# Side-chain swaps in an antibody Fv against a YcfA-like protein

The target was a YcfA-like protein from Selenomonas artemidis: MWMKKSELIKLLKKYGCTLVREGGNHEIWANKDDERFSVSRTKKEVPMPVVMKILKQAGIKDAGDDSI

The starting binder was an antibody Fv with a heavy and a light chain: VH: QVQLQESGPGLVKPSETLSLTCTVSGGSVNSIFYHWGWIRQPPGKGLEWIGSIYRSKYTSYNPSLKSRVTISVDTSKNQFSLKMNSMTAADTAVYYCARHKYVFLDDPSGTVVGVFDYWGQGTLVTVSS VL: QSALTQPPSVSGAPGQRVAISCTGSSANIGAGYDVHWYQQLPRTAPKLLIYGNSNRASGVPDRFSGSQSGTSASLVITGLQPEDEADYFCQSAEDDGRIVVFGTGTKVTVL

Co-folded model of the target and the binder:
Amino acid sequence: MWMKKSELIKLLKKYGCTLVREGGNHEIWANKDDERFSVSRTKKEVPMPVVMKILKQAGIKDAGDDSI
Amino acid sequence: QVQLQESGPGLVKPSETLSLTCTVSGGSVNSIFYHWGWIRQPPGKGLEWIGSIYRSKYTSYNPSLKSRVTISVDTSKNQFSLKMNSMTAADTAVYYCARHKYVFLDDPSGTVVGVFDYWGQGTLVTVSS
Amino acid sequence: QSALTQPPSVSGAPGQRVAISCTGSSANIGAGYDVHWYQQLPRTAPKLLIYGNSNRASGVPDRFSGSQSGTSASLVITGLQPEDEADYFCQSAEDDGRIVVFGTGTKVTVL
Repeated sequence: MWMKKSELIKLLKKYGCTLVREGGNHEIWANKDDERFSVSRTKKEVPMPVVMKILKQAGIKDAGDDSI
Repeated sequence: QVQLQESGPGLVKPSETLSLTCTVSGGSVNSIFYHWGWIRQPPGKGLEWIGSIYRSKYTSYNPSLKSRVTISVDTSKNQFSLKMNSMTAADTAVYYCARHKYVFLDDPSGTVVGVFDYWGQGTLVTVSS
Repeated sequence: QSALTQPPSVSGAPGQRVAISCTGSSANIGAGYDVHWYQQLPRTAPKLLIYGNSNRASGVPDRFSGSQSGTSASLVITGLQPEDEADYFCQSAEDDGRIVVFGTGTKVTVL
């Protein structure tokens, strides 16, 4: 499973994340608490495991999440 | 808690199109956290993943079925659907809808895996003339 | 279409140990995609049992354990109970997680 990077970027902005700087292969973002995380600059499609890691680093959580 | 329920015809004629709908309650089909999948099981046989959809846009299909399968979402009804063209007797199966959840493992590298945590009860589809 | 290969059936007496193999390829288990296991009781939907090779889902007894090596995985049931009589399916992934693959299924019979 996957999504477009452009849609992931829209989600990050919607949830208050900001682009801090661009590196060679990675962009550096900050969440609402100014915590930094990286997103691949060159990949247009993002596998869902990577999306989930980025959402977690962005502080975007499923409030209704239950354990498996 | 999330619940899924399949609906649709139990009998389909050969060469016709199967159309099934899964109604989701206790959660949103447009969630940013979950994919929504269709899995089938021929009587007395194993499970076969048909495909999954994310947020009405992003589909992934079993390569062996891709040419005749379409999965779609209706956010206004909180439903997702399966269409399968050119049905044959080999397509007789119980059809399940399921939620695809991504789970963080408790390991140093932060591994994320995808599992099917909520399933519908299943609906038998028989292909017979 | 790809499938993970499982023995069609295994059996054991109450209290015994059974093992179920799940054989994949370099495209799935051998590429490092984790293995998950589902229990399907008669006339019910599958239920998640093991995820990430060896982690038990909530409420699963510790007599169920999973492991992975090379291109294969194994589910082991120790202290076999009558209620363990069910079908068991493994699951993995391919193609950067874009494709889901299931095993062919194993019927466990308690003698």

Residues are numbered sequentially along each chain, without an antibody numbering scheme. All structures and binding outcomes here were computer predictions, not measurements.

The site included the target's first residues, Met1 to Lys4, a helical surface bearing Glu7, Leu11 and Tyr15, and another bearing Met48, Pro49, Met52 and Lys53. It extended to Glu45 on a strand and to an acidic tail containing Asp62 and ending at Ile68. The heavy chain's binding loops (CDRs) covered much of this area, while the light chain reached both ends of the target sequence. Each round began from the best design so far, called the current lead.

## Round 1: light Ala57Pro + Val100Ile

With these two swaps, predicted binding was better than in the starting design, and the variant became the current lead. In CDR-L3, light Val100 had only grazed target Met1, whereas the larger isoleucine packed against it. Light position 57, in CDR-L2, stayed in marginal contact with target Ile68. Closer packing or a loop stiffened by proline could have helped, but the round did not separate them.

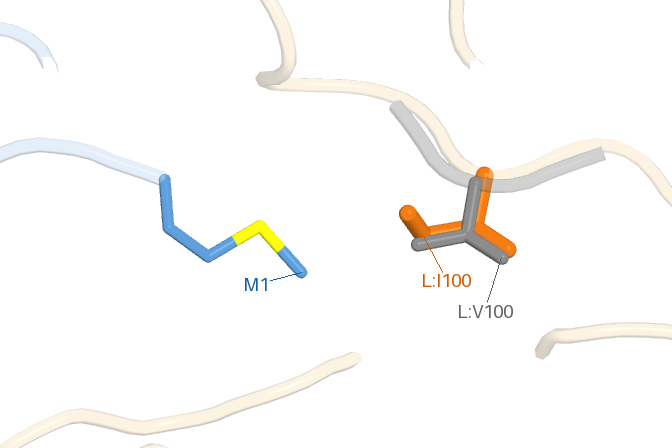
Light Val100Ile beside target Met1, with the old side chain in gray, the new one in orange and the target in blue. In every panel, a dashed line is a polar contact in that particular model; the text follows the consensus of the predictions, so the two can differ.

## Round 2: heavy Ile32Leu + Tyr102Pro, light Asp96Ser

Predicted affinity was greatly diminished, and the current lead stayed. Heavy Tyr102 in CDR-H3 had rested against target Met1, Met48, Pro49 and Met52, while proline made no lasting contact. Light Ser96 gave up target Pro47, although heavy Leu32 added contacts with target Tyr15 and Asp62. Taking an aromatic ring off a nonpolar patch was the likeliest cost.

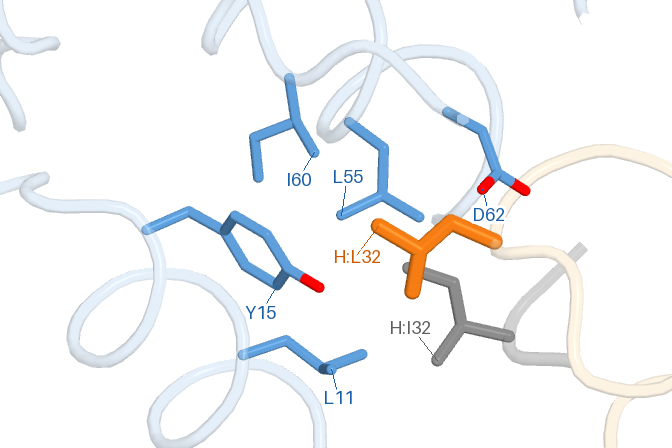
Heavy Ile32Leu with target Leu11, Tyr15 and Asp62.

## Round 3: heavy Asp117Phe, light Pro57Arg + Gly97Ser

This variant had lower computed affinity than the current lead and was dropped. Heavy Phe117 gained packing against target Asp66 and Ile68, and light Arg57 only brushed target Ser67. Light Ser97 met target Pro49 but lacked glycine's backbone hydrogen bond to target Met1. Glycine permits unusual backbone angles, which that bond may have required.

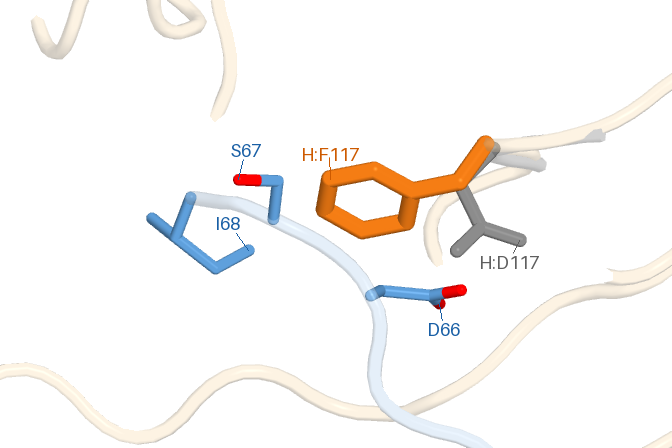
Heavy Asp117Phe near target Asp66 and Ile68, with the old binder overlaid on the new pose.

## Round 4: heavy Arg99His + Val112His

With this CDR-H3 pair, modelled binding was weaker than in the current lead, so neither swap was kept. Heavy Val112 had nestled among target Pro49, Met52 and Lys53, but histidine hardly reached Pro49, and the pose shifted. Heavy position 99 lost a faint contact with target Asp66. The larger, more polar ring probably fitted valine's space poorly.

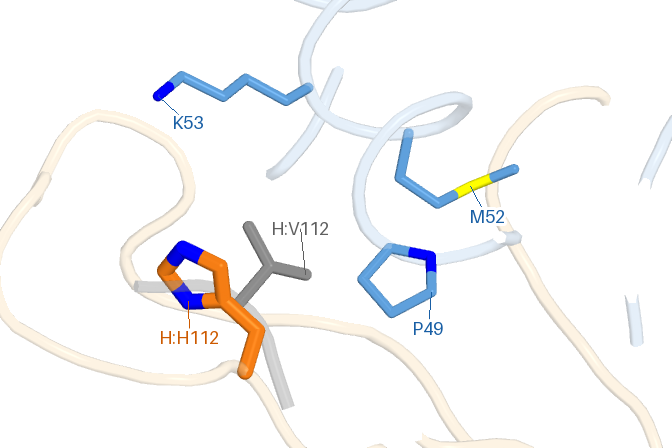
Heavy Val112His with target Pro49, Met52 and Lys53.

## Round 5: light Asp95Gly + Asp96Pro + Gly97Asp

These CDR-L3 swaps impaired predicted binding and were set aside. Light position 95 had no stable target contact before or after, and Pro96 lost the packing against target Pro47. Light Asp97 hydrogen-bonded to target Trp2 in place of glycine's backbone bond to Met1. As in round 3, the loop may have lost a shape that suited the target's N-terminus.

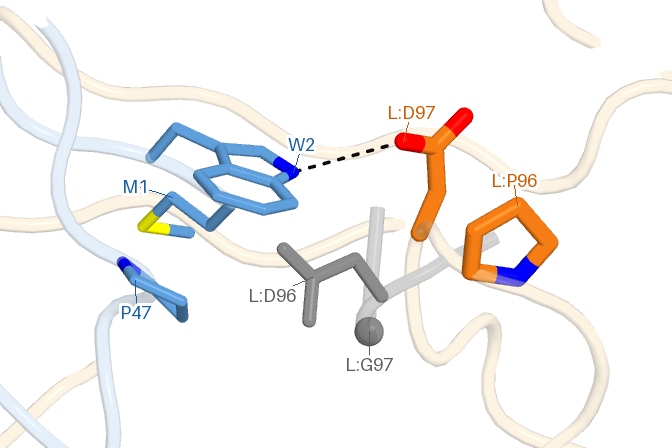
Light Asp96Pro + Gly97Asp with target Met1, Trp2 and Pro47.

## Round 6: heavy His35Asn

Under heavy His35Asn, predicted affinity hardly moved, and the current lead was unchanged. This CDR-H1 histidine had touched target Met1 and Met48, and the smaller asparagine kept only Met1. That methionine gained heavy Tyr54 and Tyr58 as partners while losing heavy Trp49, heavy His100 and light Ile100, apparently an even trade.

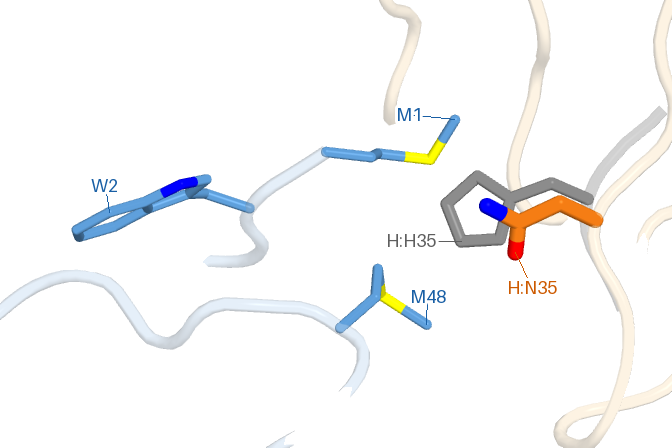
Heavy His35Asn with target Met1 and Met48.

## Round 7: light Ile100Leu

With light Ile100Leu, binding was expected to be comparable, so isoleucine stayed. Both isomers packed against target Met1, suggesting that the position of the side chain's branch mattered little. Heavy Trp49 lost target Met1 and light Asp96 lost target Pro47, at no evident cost.

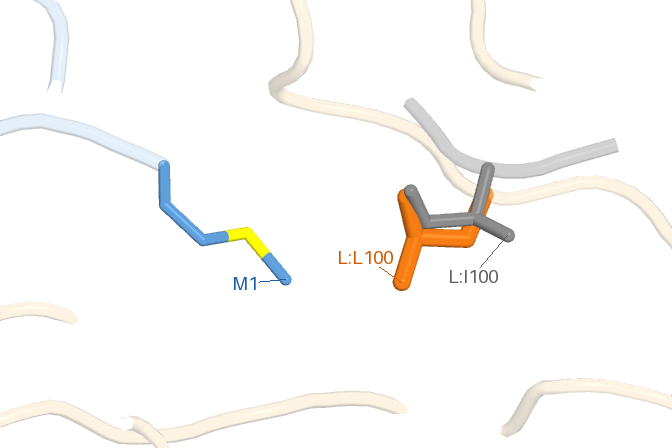
Light Ile100Leu beside target Met1.

## Round 8: light Ser58Tyr + Arg98Ile + Ile100Trp

Computed affinity was diminished relative to the current lead, and the swaps were discarded. Light Tyr58 lost serine's backbone hydrogen bond to target Ile68. Light Arg98 had lain against target Trp2 and formed a salt bridge with Glu45, whereas the uncharged isoleucine touched only Met1. Light Trp100, despite its size, made no steady contact. Any of these losses could have contributed.

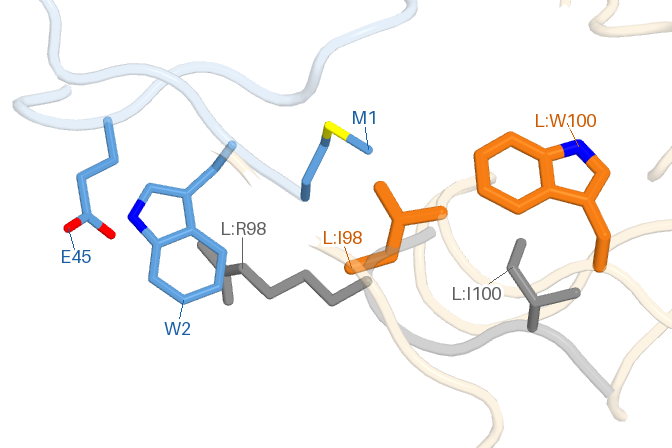
Light Arg98Ile + Ile100Trp with target Met1, Trp2 and Glu45.

## Round 9: heavy Tyr118Asn

The heavy Tyr118Asn variant had predicted affinity similar to the current lead's and was not adopted. The tyrosine, at the end of CDR-H3, had hydrogen-bonded to target Asp66, while the shorter asparagine made no lasting contact. That bond was probably worth little, as often happens when water can replace a partner.

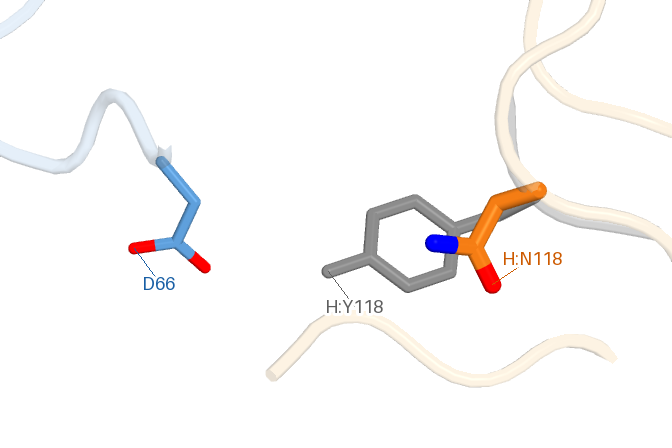
Heavy Tyr118Asn with target Asp66.

## Round 10: heavy Ile32Arg, light Arg98Gly

In this variant, predicted binding was far weaker, and the current lead stood. No reliable pose emerged, so the new contacts were unknown. One swap put a charge where heavy Ile32 had met nonpolar target Leu11, and the other removed the light side chain that engaged target Trp2 and Glu45. Either could have been damaging.

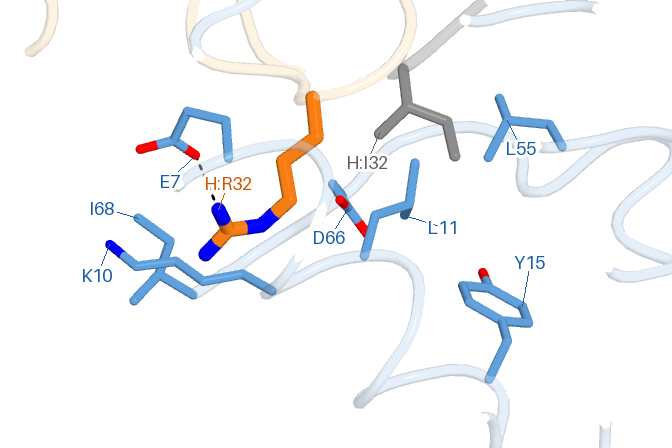
Heavy Ile32Arg with target residues including Leu11, Tyr15 and Leu55.

## Round 11: heavy Ile32Met + His35Leu, light Asp96Leu

These swaps left modelled binding about the same and were not carried forward. Heavy Met32 kept target Leu11 and added Tyr15 and Ile60, while light Leu96 added target Trp2 to Pro47. Heavy Leu35 kept target Met48 but lost Met1, as did heavy Trp49 and His100. The extra nonpolar packing may merely have offset those losses.

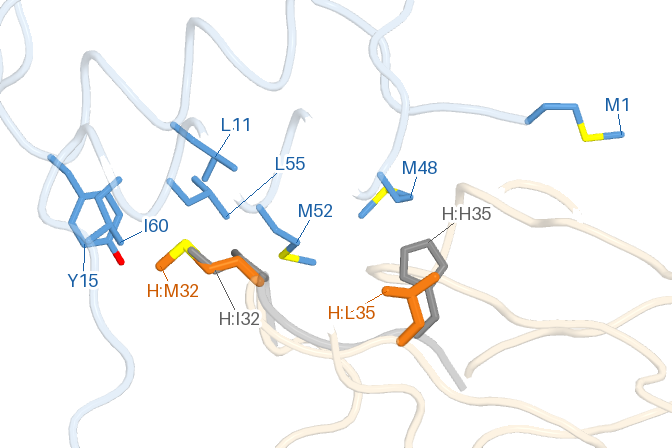
Heavy Ile32Met + His35Leu with target Met1, Leu11, Tyr15, Met48 and Ile60.

## Round 12: heavy His100Leu, light Ala93Val + Asp95Gly

Under these swaps, predicted affinity moved upward, and all three entered the current lead. Heavy Leu100 in CDR-H3 touched target Met1 as histidine had, perhaps offering methionine a more suitable nonpolar neighbor. Light positions 93 and 95 had no steady target contact before or after, though they may have reshaped CDR-L3. Elsewhere, heavy Ile32 gained target Tyr15. The contacts did not clearly explain the improvement.

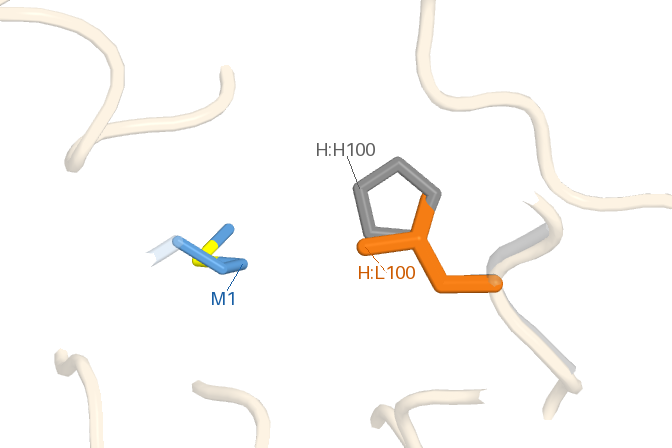
Heavy His100Leu beside target Met1.

## Round 13: heavy Thr111Ser, light Ile100Val

With this pair, binding was expected to be comparable, and the current lead was kept. Neither residue at heavy position 111 in CDR-H3 engaged the target. Restoring light Val100 loosened the contact with target Met1 without an evident penalty, which cautioned against crediting round 1 to isoleucine alone.

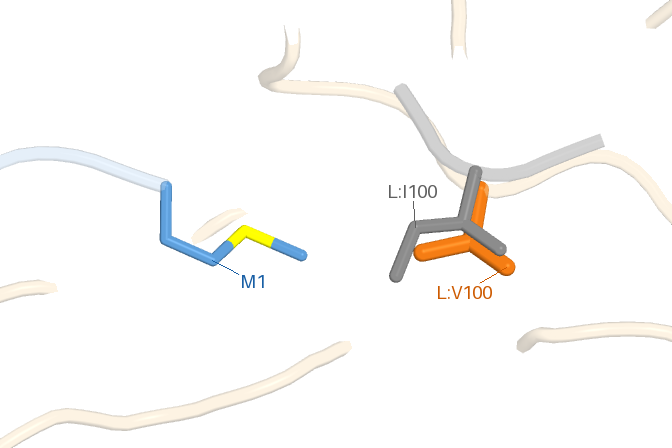
Light Ile100Val beside target Met1.

## Round 14: heavy Phe33Leu + Tyr118Phe

Predicted affinity fell far below the current lead's, and the pair was dropped. Heavy Phe33 in CDR-H1 had spanned target Met52, Ile60, Lys61 and Asp62, but leucine reached only the last two. Neighboring heavy Tyr34 also lost its hydrogen bond to Asp62. Heavy position 118 gave up only a faint contact with target Asp66 and had tolerated asparagine earlier, so Phe33Leu was the likelier cause.

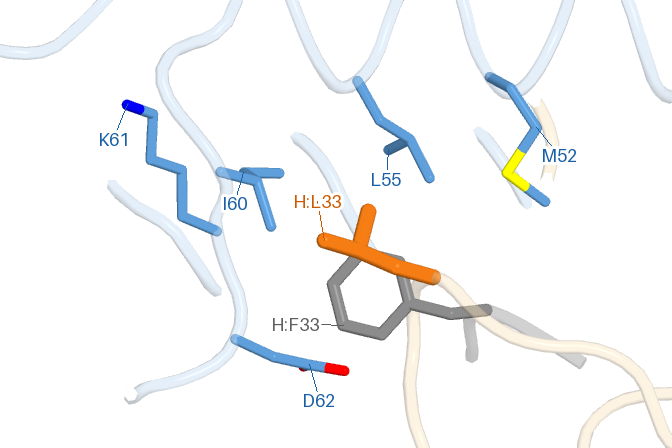
Heavy Phe33Leu with target Met52, Ile60, Lys61 and Asp62.

## Round 15: heavy Ser60Asp, light Glu94Tyr

This variant had similar computed affinity and did not replace the current lead. In CDR-H2, heavy Asp60 packed against target Met1, which serine had only skimmed, while heavy Trp49 and Leu100 lost contact with it. Light position 94 stayed clear of the target. The packing around Met1 seemed to rearrange without net benefit.

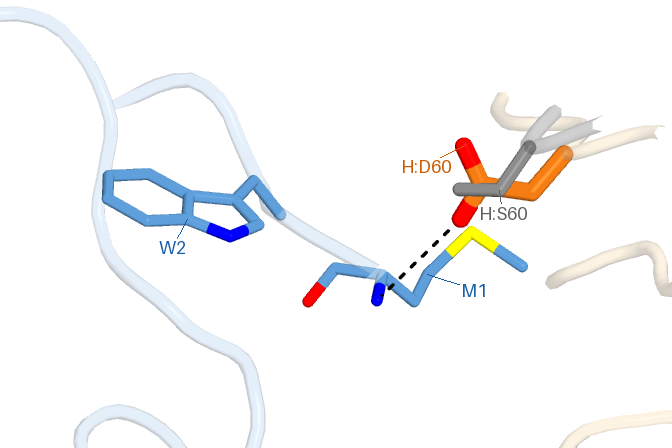
Heavy Ser60Asp with target Met1 and Trp2.

## Round 16: heavy Tyr102Thr, light Ser58Leu

Modelled binding was far weaker than in the current lead, and both swaps were discarded. The complex was too uncertain for new contacts to be read. Light Ser58 had by then only grazed target Ile68, whereas heavy Tyr102 had covered target Met1, Met48, Pro49 and Met52. Threonine was probably too small to replace that ring.

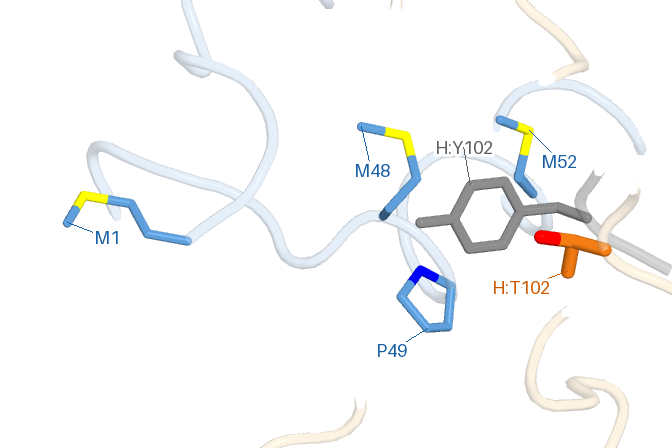
Heavy Tyr102Thr with target Met1, Met48, Pro49 and Met52.

## Round 17: heavy His35Asn

Heavy His35Asn improved predicted binding this time and joined the current lead. Unlike in round 6, asparagine kept both target Met1 and Met48. Heavy Ile32 gained target Leu55, heavy Tyr54 gained Met1, and light Asp96 formed a backbone hydrogen bond with target Trp2, although some other contacts with Met1 and Trp2 lapsed. Only the round 12 swaps distinguished the two attempts, so the benefit apparently depended on one or more of them.

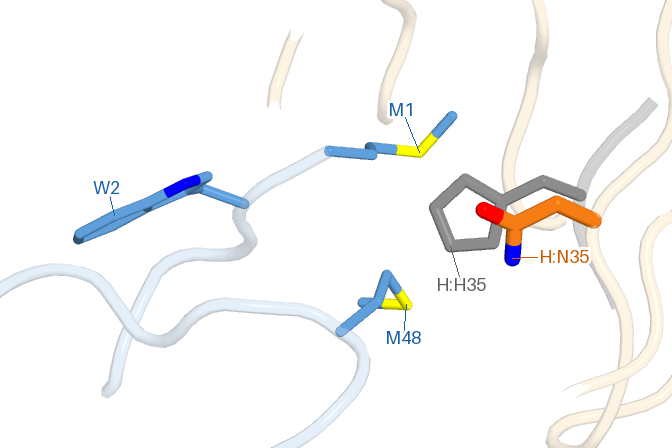
Heavy His35Asn with target Met1, Trp2 and Met48.

## Round 18: heavy Tyr54Thr + Ser60Asn + Tyr102Leu

Under these swaps, predicted affinity moved sharply downward, and none was kept. No dependable pose was found. Heavy Tyr54 in CDR-H2 had covered target Met1, Met3 and Met48, and heavy Tyr102 had covered Met48, Pro49 and Met52, while heavy Ser60 had scarcely reached Met1. Losing both rings probably left the methionine-rich surface poorly matched.

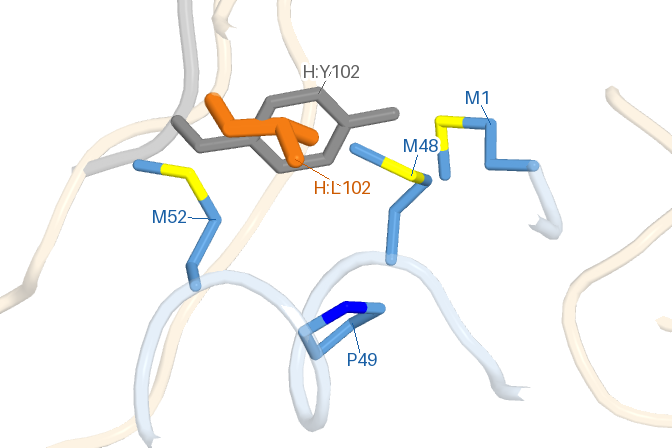
Heavy Tyr102Leu with target Met48, Pro49 and Met52.

## The final design

The best design overall came from round 17: VH: QVQLQESGPGLVKPSETLSLTCTVSGGSVNSIFYNWGWIRQPPGKGLEWIGSIYRSKYTSYNPSLKSRVTISVDTSKNQFSLKMNSMTAADTAVYYCARLKYVFLDDPSGTVVGVFDYWGQGTLVTVSS VL: QSALTQPPSVSGAPGQRVAISCTGSSANIGAGYDVHWYQQLPRTAPKLLIYGNSNRPSGVPDRFSGSQSGTSASLVITGLQPEDEADYFCQSVEGDGRIIVFGTGTKVTVL

It carried heavy His35Asn + His100Leu and light Ala57Pro + Ala93Val + Asp95Gly + Val100Ile. Its predicted binding was far better than the starting design's, and its interface was modelled with confidence.

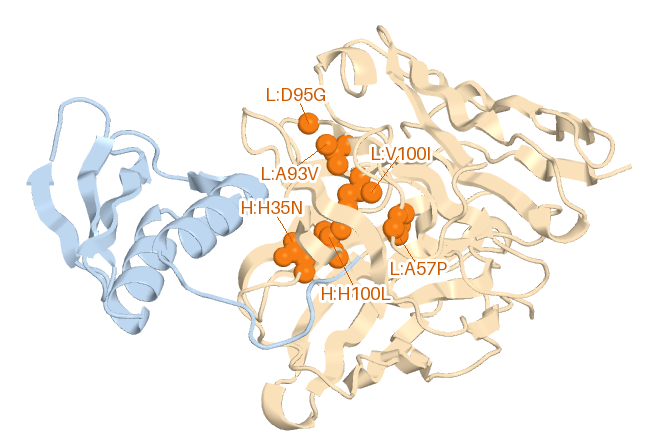
The final complex, with the target in pale blue, the binder in pale orange and side chains that differ from the start as orange spheres.

## What this target wants from a binder

The predictions favored aromatic side chains on the target's nonpolar surfaces: heavy Tyr54 and Tyr102 over the methionines, and heavy Phe33 against Ile60. They also favored a compact valine at heavy 112 beside target Pro49 and a nonpolar residue at heavy 32 beside target Leu11. Near target Met1, asparagine at heavy 35 helped in a design that already had heavy Leu100 and light Val93 and Gly95, while light 100 accepted isoleucine, leucine or valine.

The favored polar contacts were light Gly97's backbone bond to target Met1, light Arg98's salt bridge with target Glu45, and heavy Tyr34's hydrogen bond to target Asp62. Designs seen to lose any of these were predicted to bind less well.

The predictions argued against removing those aromatic rings, replacing light Gly97 or Arg98, placing arginine at heavy 32, or putting bulky rings at heavy 112 or light 100. Each of these warnings remains an inference, because the swaps behind it were made in combination with others.